# Side-chain changes in a minibinder against a GAF domain

A valine in one of the target's helices sits at the centre of the site studied here. The target is a GAF domain-containing protein from Flavobacteriales, and the binder has 78 residues. Every structure and binding outcome below is computed, not measured.

Target sequence: MKQHEESLAAIRQILNSDANTESKLTQIVSMVNSNYPKCIWVGFYFMNHETQMLHLGPYIGTTTEHTIIPFGKGICGQVAVSGETYVADNVQEESNYIACSLGVQAEIVVPIYDKEVLVAQLDIDSNTLSAFTDVDRMFLEEVCREIGNTIGNEMHLPSFVAQERSNSV

Starting binder: QDLYEFDFASEAGRRAMEQMLAALEGNGSPDDVAKFRRMSADELAAALQAKFDRMSPRRQANLLRTFRYQLEQLEAQQ

A model of the two together, with the target as the first chain:
Amino acid sequence: MKQHEESLAAIRQILNSDANTESKLTQIVSMVNSNYPKCIWVGFYFMNHETQMLHLGPYIGTTTEHTIIPFGKGICGQVAVSGETYVADNVQEESNYIACSLGVQAEIVVPIYDKEVLVAQLDIDSNTLSAFTDVDRMFLEEVCREIGNTIGNEMHLPSFVAQERSNSV
Amino acid sequence: QDLYEFDFASEAGRRAMEQMLAALEGNGSPDDVAKFRRMSADELAAALQAKFDRMSPRRQANLLRTFRYQLEQLEAQQ
Repeated sequence: MKQHEESLAAIRQILNSDANTESKLTQIVSMVNSNYPKCIWVGFYFMNHETQMLHLGPYIGTTTEHTIIPFGKGICGQVAVSGETYVADNVQEESNYIACSLGVQAEIVVPIYDKEVLVAQLDIDSNTLSAFTDVDRMFLEEVCREIGNTIGNEMHLPSFVAQERSNSV
Repeated sequence: QDLYEFDFASEAGRRAMEQMLAALEGNGSPDDVAKFRRMSADELAAALQAKFDRMSPRRQANLLRTFRYQLEQLEAQQ
């Protein structure tokens, strides 16, 4: 609780700094990753409401092939539809789970709103079952609320997110 | 914002409701997913409406946007 309050203060300083949006989100990913030593992946996905796809943004962890995820697909795609936080204590028990990397055991996905519009989500994977407590959920929800309230207007599918790759198919 | 503006009796409407409910359940066992495919359009509509009515306005807006898009895609496949 007190550690979370200090982290929130630092996140607010990042959000109010002169850095551009991509740099702010990269710094926040780094700080969130530092708060969860058993975390193996932390990143943002951004909503494309016109195509109903999630586009990968800044992240830390193993390189993922899931740079574009359809709404409804996987836990991230589920949150894109529901618009509410989802905590998977054991990803092997989730029928909608997409295996992103080896060793993932638990996942939390938290939505980010710009006013009434869902613009992005924070996705965190852990190699530890039930890694995310209610206290962790509340902290991460506050982080995402602060992001949305401060820079959410700059998060409507910004140019730095992963682009859909043109394949010969 | 209201689900009643959509034609739930069509095949596309039923499929869209199945997809939406599957996404909203999140934890679905194979049995939970299979049950939506066996439900009537009226049962699917009632289940979806019950979830929708308990949502905040911004979640309702997001759900309607997603449902409209998925219905249009399914109708285009017909």

The binder's first helix rests on that valine, target V81, while its fourth helix spans target residues from T51 to E116. Each mutant is made from, and compared with, the working design, the best one so far. All mutations are in the binder.

## 1. Positions 26, 59 and 65

Changing G to Q at position 26, R to W at 59 and R to L at 65 is computed to be strongly unfavorable. R59 forms a salt bridge with target E84, and R65 lies against target H49. Hydrophobic replacements may suit these polar partners poorly, but the mutant has no reliable pose to confirm it.

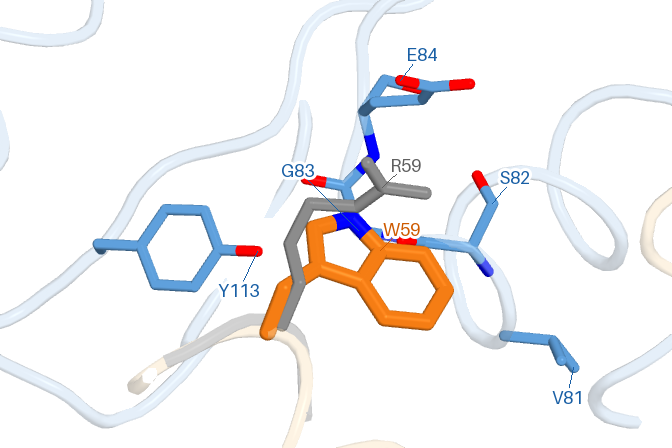
R to W at 59, overlaid on the earlier pose near target S82, G83 and E84, with the old side chain gray, the new orange and target residues blue. Here and below, any dashes link polar atoms that lie close in one sampled model; the discussion ignores those that don't recur across predictions.

## 2. Positions 63 and 69

L to T at position 63 with Y to N at 69 is expected to hurt. L63 only grazes target V81, whereas Y69 covers target T51 and Q52 and hydrogen-bonds to the T51 backbone. Asparagine probably offers too little surface, although the mutant cannot be placed with confidence.

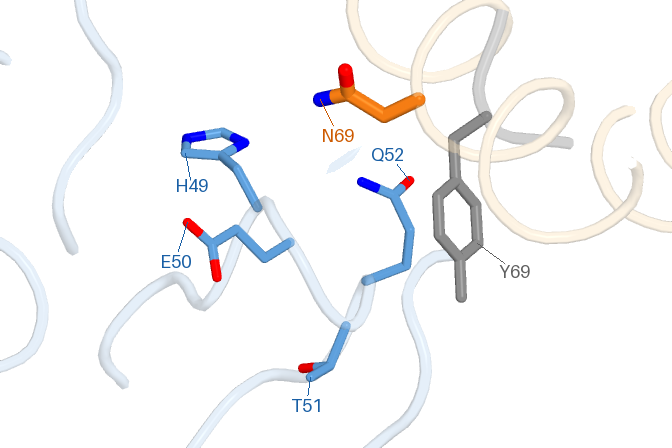
Y to N at 69, with target H49, E50, T51 and Q52.

## 3. Positions 66 and 69

The calculation strongly favors T to V at position 66 together with Y to F at 69. Each removes a hydroxyl and its hydrogen bond, to target Q52 and the T51 backbone respectively. V66 still touches Q52 and now reaches target F71, while F69 stays against T51 and Q52. Nonpolar packing seems to suit this patch, though the credit cannot be divided. Both mutations enter the working design.

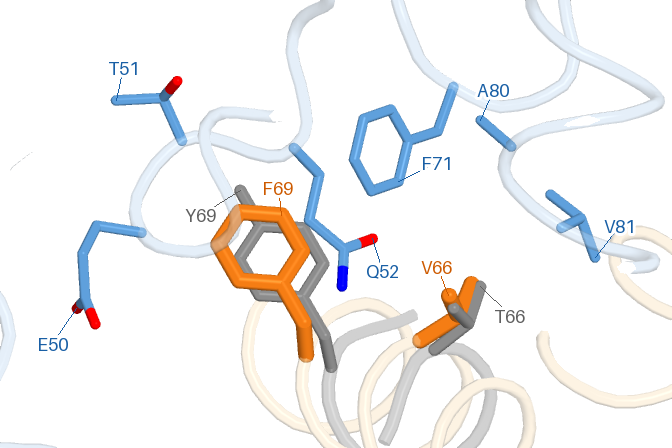
T to V at 66 and Y to F at 69, with target T51, Q52 and F71.

## 4. Position 62

N to M at position 62 is computed to be highly unfavorable. N62, in the fourth helix, hydrogen-bonds to the backbone of target A80 and V81 and rests on target L118. Methionine cannot reproduce the amide's bonds, which plausibly explains why no dependable pose emerges.

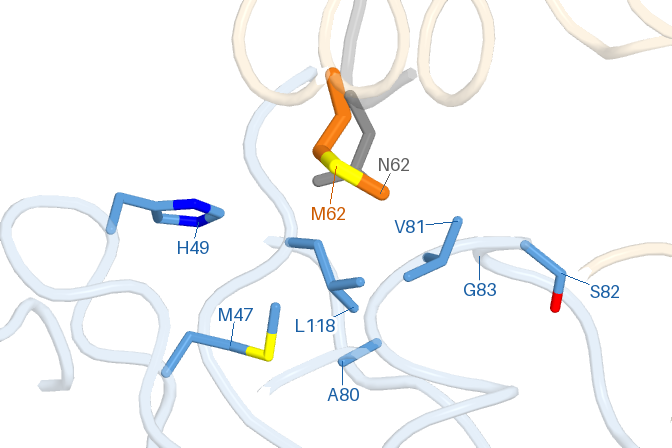
N to M at 62, overlaid on the earlier pose near target A80, V81 and L118.

## 5. Positions 24 and 58

L to V at position 24 plus R to A at 58 is disfavored by the calculation. The shorter V24 loses leucine's hold on target V81 and S82, while A58 still touches target Y113 and E116. New contacts, from binder M20 to V81 and binder N27 to target E94, apparently do not compensate.

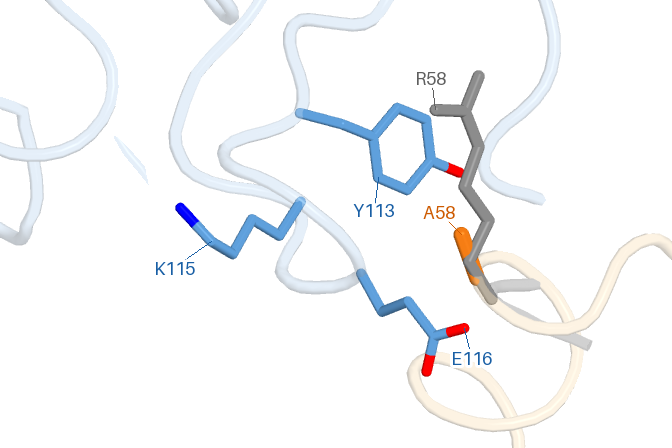
R to A at 58, with target Y113, K115 and E116.

## 6. Positions 23, 27 and 68

A to G at position 23, N to K at 27 and R to E at 68 are expected to hurt considerably. Without its methyl group, residue 23 leaves target V81 and merely brushes Q78. Residue 27 remains marginal and 68 has no lasting target contact. Lost packing and glycine's tendency to loosen helices are possible causes.

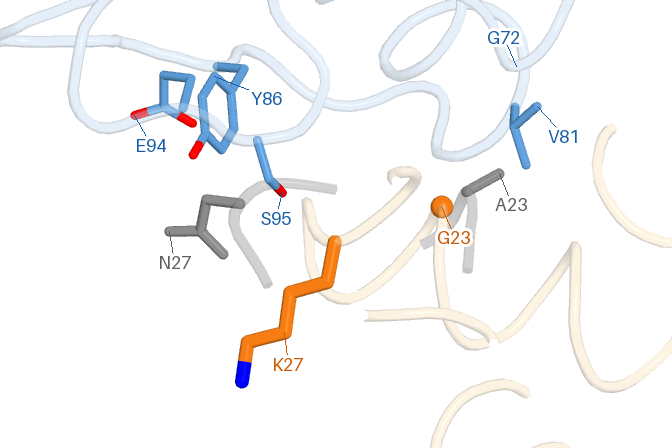
A to G at 23 and N to K at 27, with target V81, E94 and S95.

## 7. Positions 28, 62 and 63

The combination of G to Q at position 28, N to V at 62 and L to V at 63 is strongly disfavored. G28 and L63 have little contact to lose at this stage. The pose is uncertain, and removing N62's bonds to the target backbone is the likeliest reason.

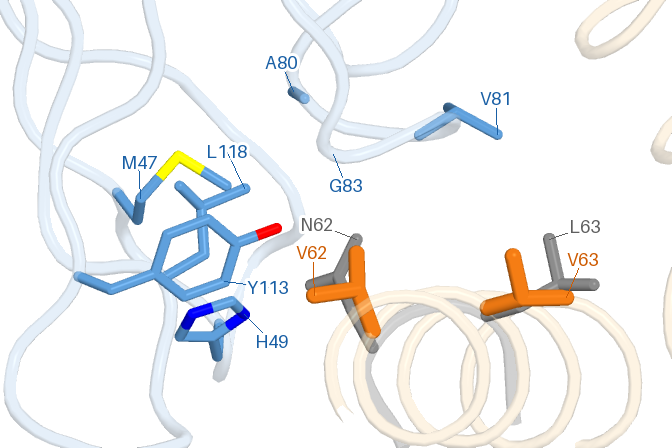
N to V at 62 and L to V at 63, with target A80, V81 and L118.

## 8. Positions 20 and 69

M to Q at position 20 with F to V at 69 is computed to be unfavorable. Residue 20 only skims target V81 either way. V69 keeps target Q52 but loses T51, and binder V66 trades packing on Q52 for a backbone hydrogen bond. Valine appears too small to replace the ring.

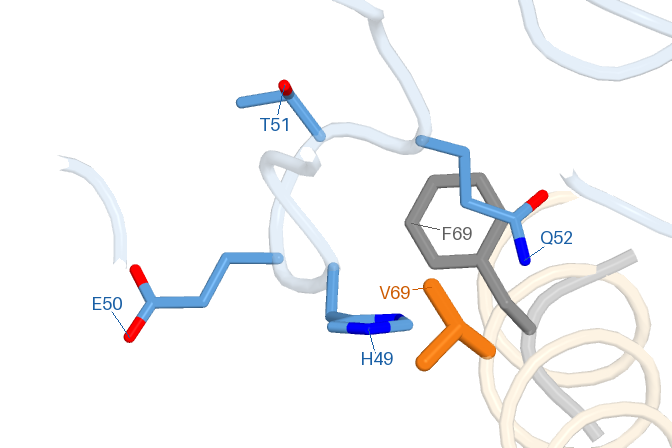
F to V at 69, with target T51 and Q52.

## 9. Positions 57, 58 and 59

P to K at position 57, R to Y at 58 and R to L at 59 are expected to hurt badly. P57 has no stable target contact, but the arginines lie against target E116 and E84. Losing both charges and residue 59's hydrogen bond may matter, though the unresolved pose leaves this open.

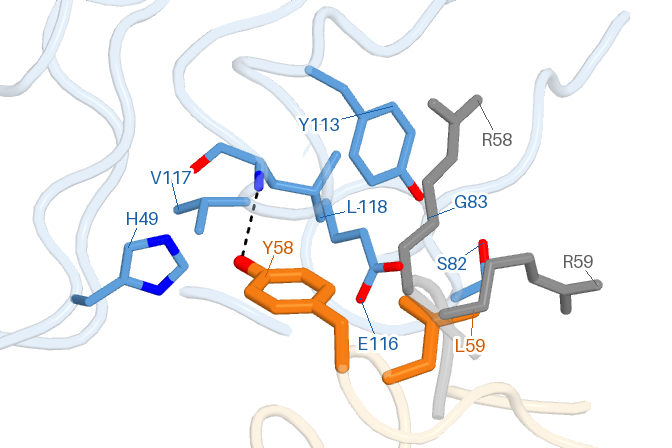
R to Y at 58 and R to L at 59, with target S82, G83, Y113 and E116.

## 10. Position 24

The calculation heavily disfavors L to W at position 24. Tryptophan keeps target S82 but loses V81. Since valine also loses V81, this first-helix position seems to need leucine's particular length and shape.

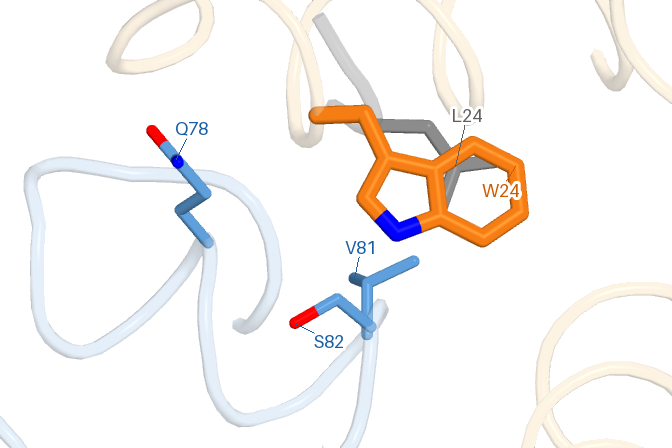
L to W at 24, with target Q78, V81 and S82.

## 11. Positions 27, 37 and 47

N to R at position 27, R to A at 37 and A to E at 47 are computed to be about neutral. R27 gains a salt bridge with target E94 and a hydrogen bond to target Y86, while the other two stay off the interface. These bonds bring no evident net gain, and the working design stands.

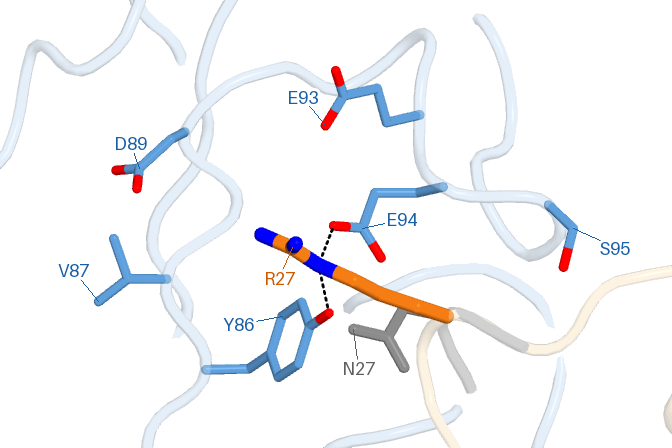
N to R at 27, with target Y86, E94 and S95.

## 12. Positions 58 and 62

R to I at position 58 alongside N to T at 62 is computed to be very unfavorable. No trustworthy pose results. Threonine is polar but may be too short to reach the backbone of target A80 and V81; disturbing R58's packing on target Y113 and E116 could also contribute.

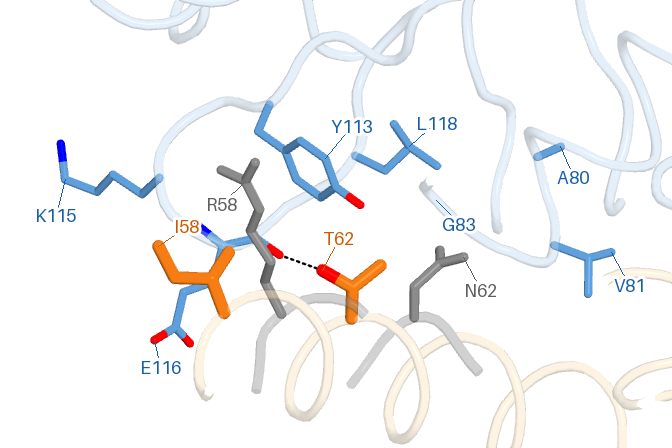
R to I at 58 and N to T at 62, with target A80, V81, Y113 and E116.

## 13. Positions 23 and 69

A to P at position 23 and F to Y at 69 are expected to hurt. P23 adds target G72 and Q78 to its V81 contact, and Y69 regains the bond to the target T51 backbone. The contacts do not explain the loss; proline may strain the first helix, or the hydroxyl may be costly to bury.

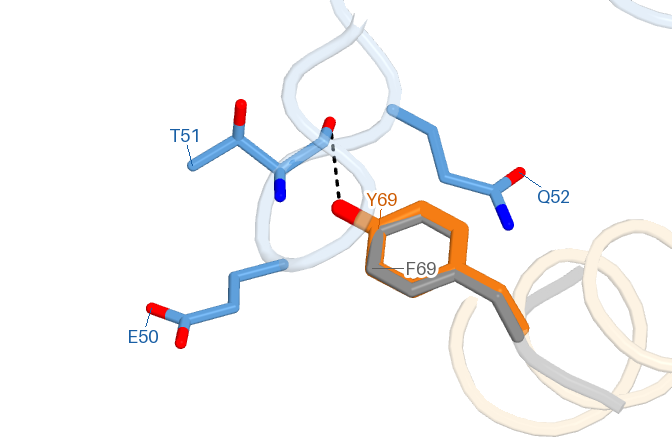
F to Y at 69, with target E50, T51 and Q52.

## 14. Position 66

V to I at position 66 is disfavored by the calculation. Isoleucine keeps target Q52 and F71 and also reaches V81. Its extra carbon may crowd a space that valine already fills.

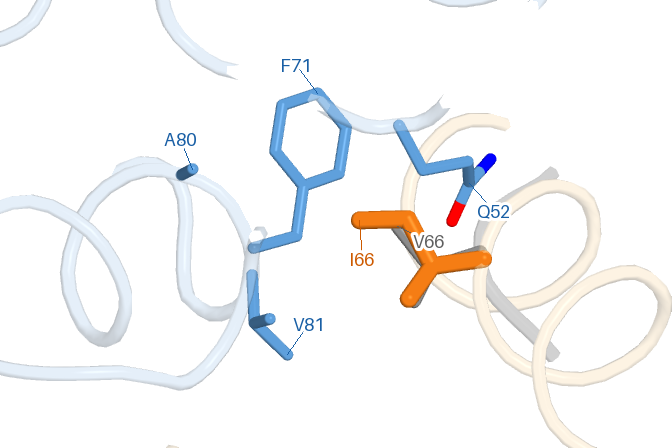
V to I at 66, with target Q52, F71 and V81.

## 15. Position 59

R to Q at position 59 is computed to be favorable. The salt bridge with target E84 disappears, and the backbone hydrogen bond moves from target S82 to G83, against which Q59 also packs. A shorter polar side chain seems to fit this loop better. The working design takes up Q59.

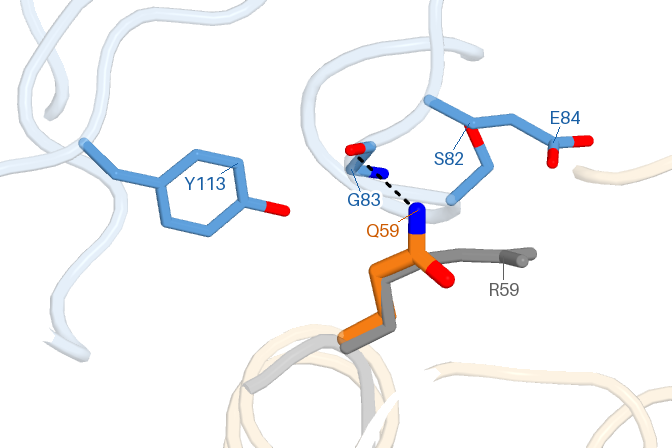
R to Q at 59, with target S82, G83 and E84.

## 16. Positions 8, 27 and 29

F to L at position 8, N to K at 27 and S to L at 29 are expected to help. Residue 8 stays off the interface. Residue 27 gives up packing on target G74 and a backbone bond to target N96, but binder G26 now pairs with N96 backbone to backbone. Residue 29 shifts from N96 to target S95. The binder loop may be better seated, though no mutation is isolated. All three are carried forward.

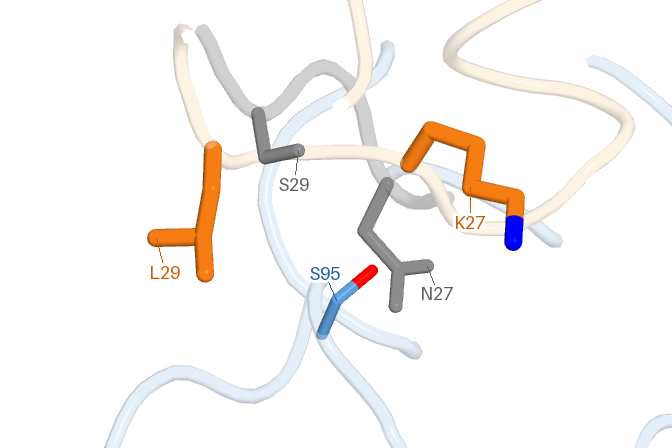
N to K at 27 and S to L at 29 beside target S95, with the old binder overlaid on the new pose.

## 17. Position 13

G to A at position 13 is expected to make little difference. Neither residue holds a contact with the target, although binder M20 now settles on target V81. The working design keeps glycine.

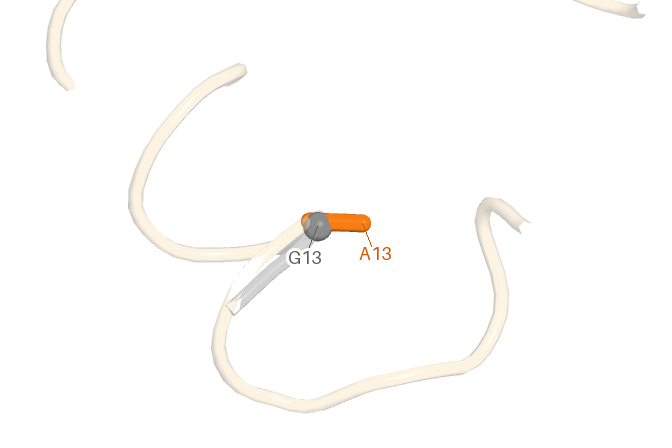
G to A at 13, with no target residue near enough to draw.

## 18. Positions 63, 65 and 69

L to V at position 63, R to N at 65 and F to Q at 69 are strongly disfavored. Residue 63 remains peripheral. N65 loses arginine's packing and hydrogen bond with target H49, and Q69 bonds to the H49 backbone but leaves target T51. Both changes probably leave this loop less well covered.

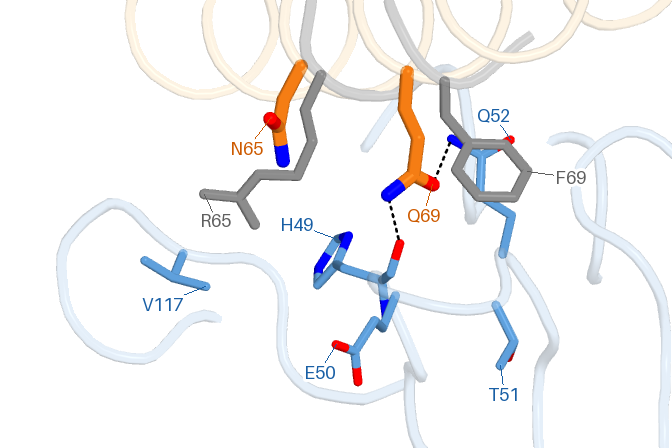
R to N at 65 and F to Q at 69, with target H49, T51 and Q52.

## What the target wants

The best design is mutant 16, carrying L8, K27, L29, Q59, V66 and F69. The calculation strongly favors it over the start, and its predicted interface is confident.

Final binder: QDLYEFDLASEAGRRAMEQMLAALEGKGLPDDVAKFRRMSADELAAALQAKFDRMSPRQQANLLRVFRFQLEQLEAQQ

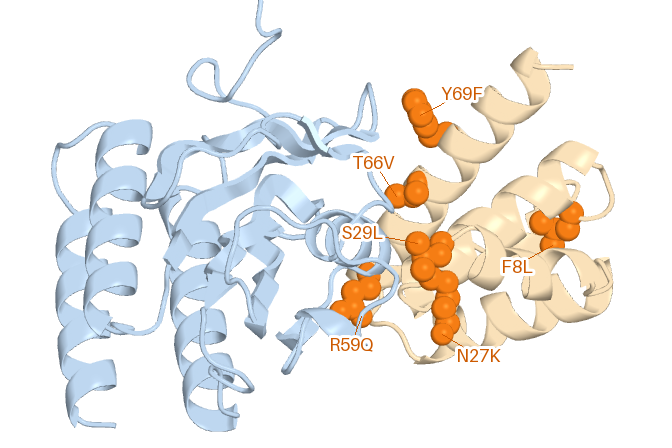
The final complex, with the target pale blue, the binder pale orange and side chains that differ from the start as orange spheres.

The predictions favor an interface carried mainly by the binder's fourth helix. There, the amides of N62 and Q59 bond to the target backbone at A80, V81 and G83, and the compact V66 and aromatic F69 cover target T51, Q52 and F71. Arginine appears to suit position 58, against target Y113 and E116, and position 65, against H49, though neither is tested alone. In the first helix, the small A23 and medium-sized L24 enclose target V81. Binder G26, L29 and D32 add contacts around target S95 and N96.

The calculations argue against replacing N62, changing the size of L24 or enlarging V66. With less certainty, they disfavor glycine or proline at 23, hydrophobic residues at 59, and small or polar residues at 69. An extra salt bridge or hydrogen bond does not by itself improve predicted binding; fit appears to matter more.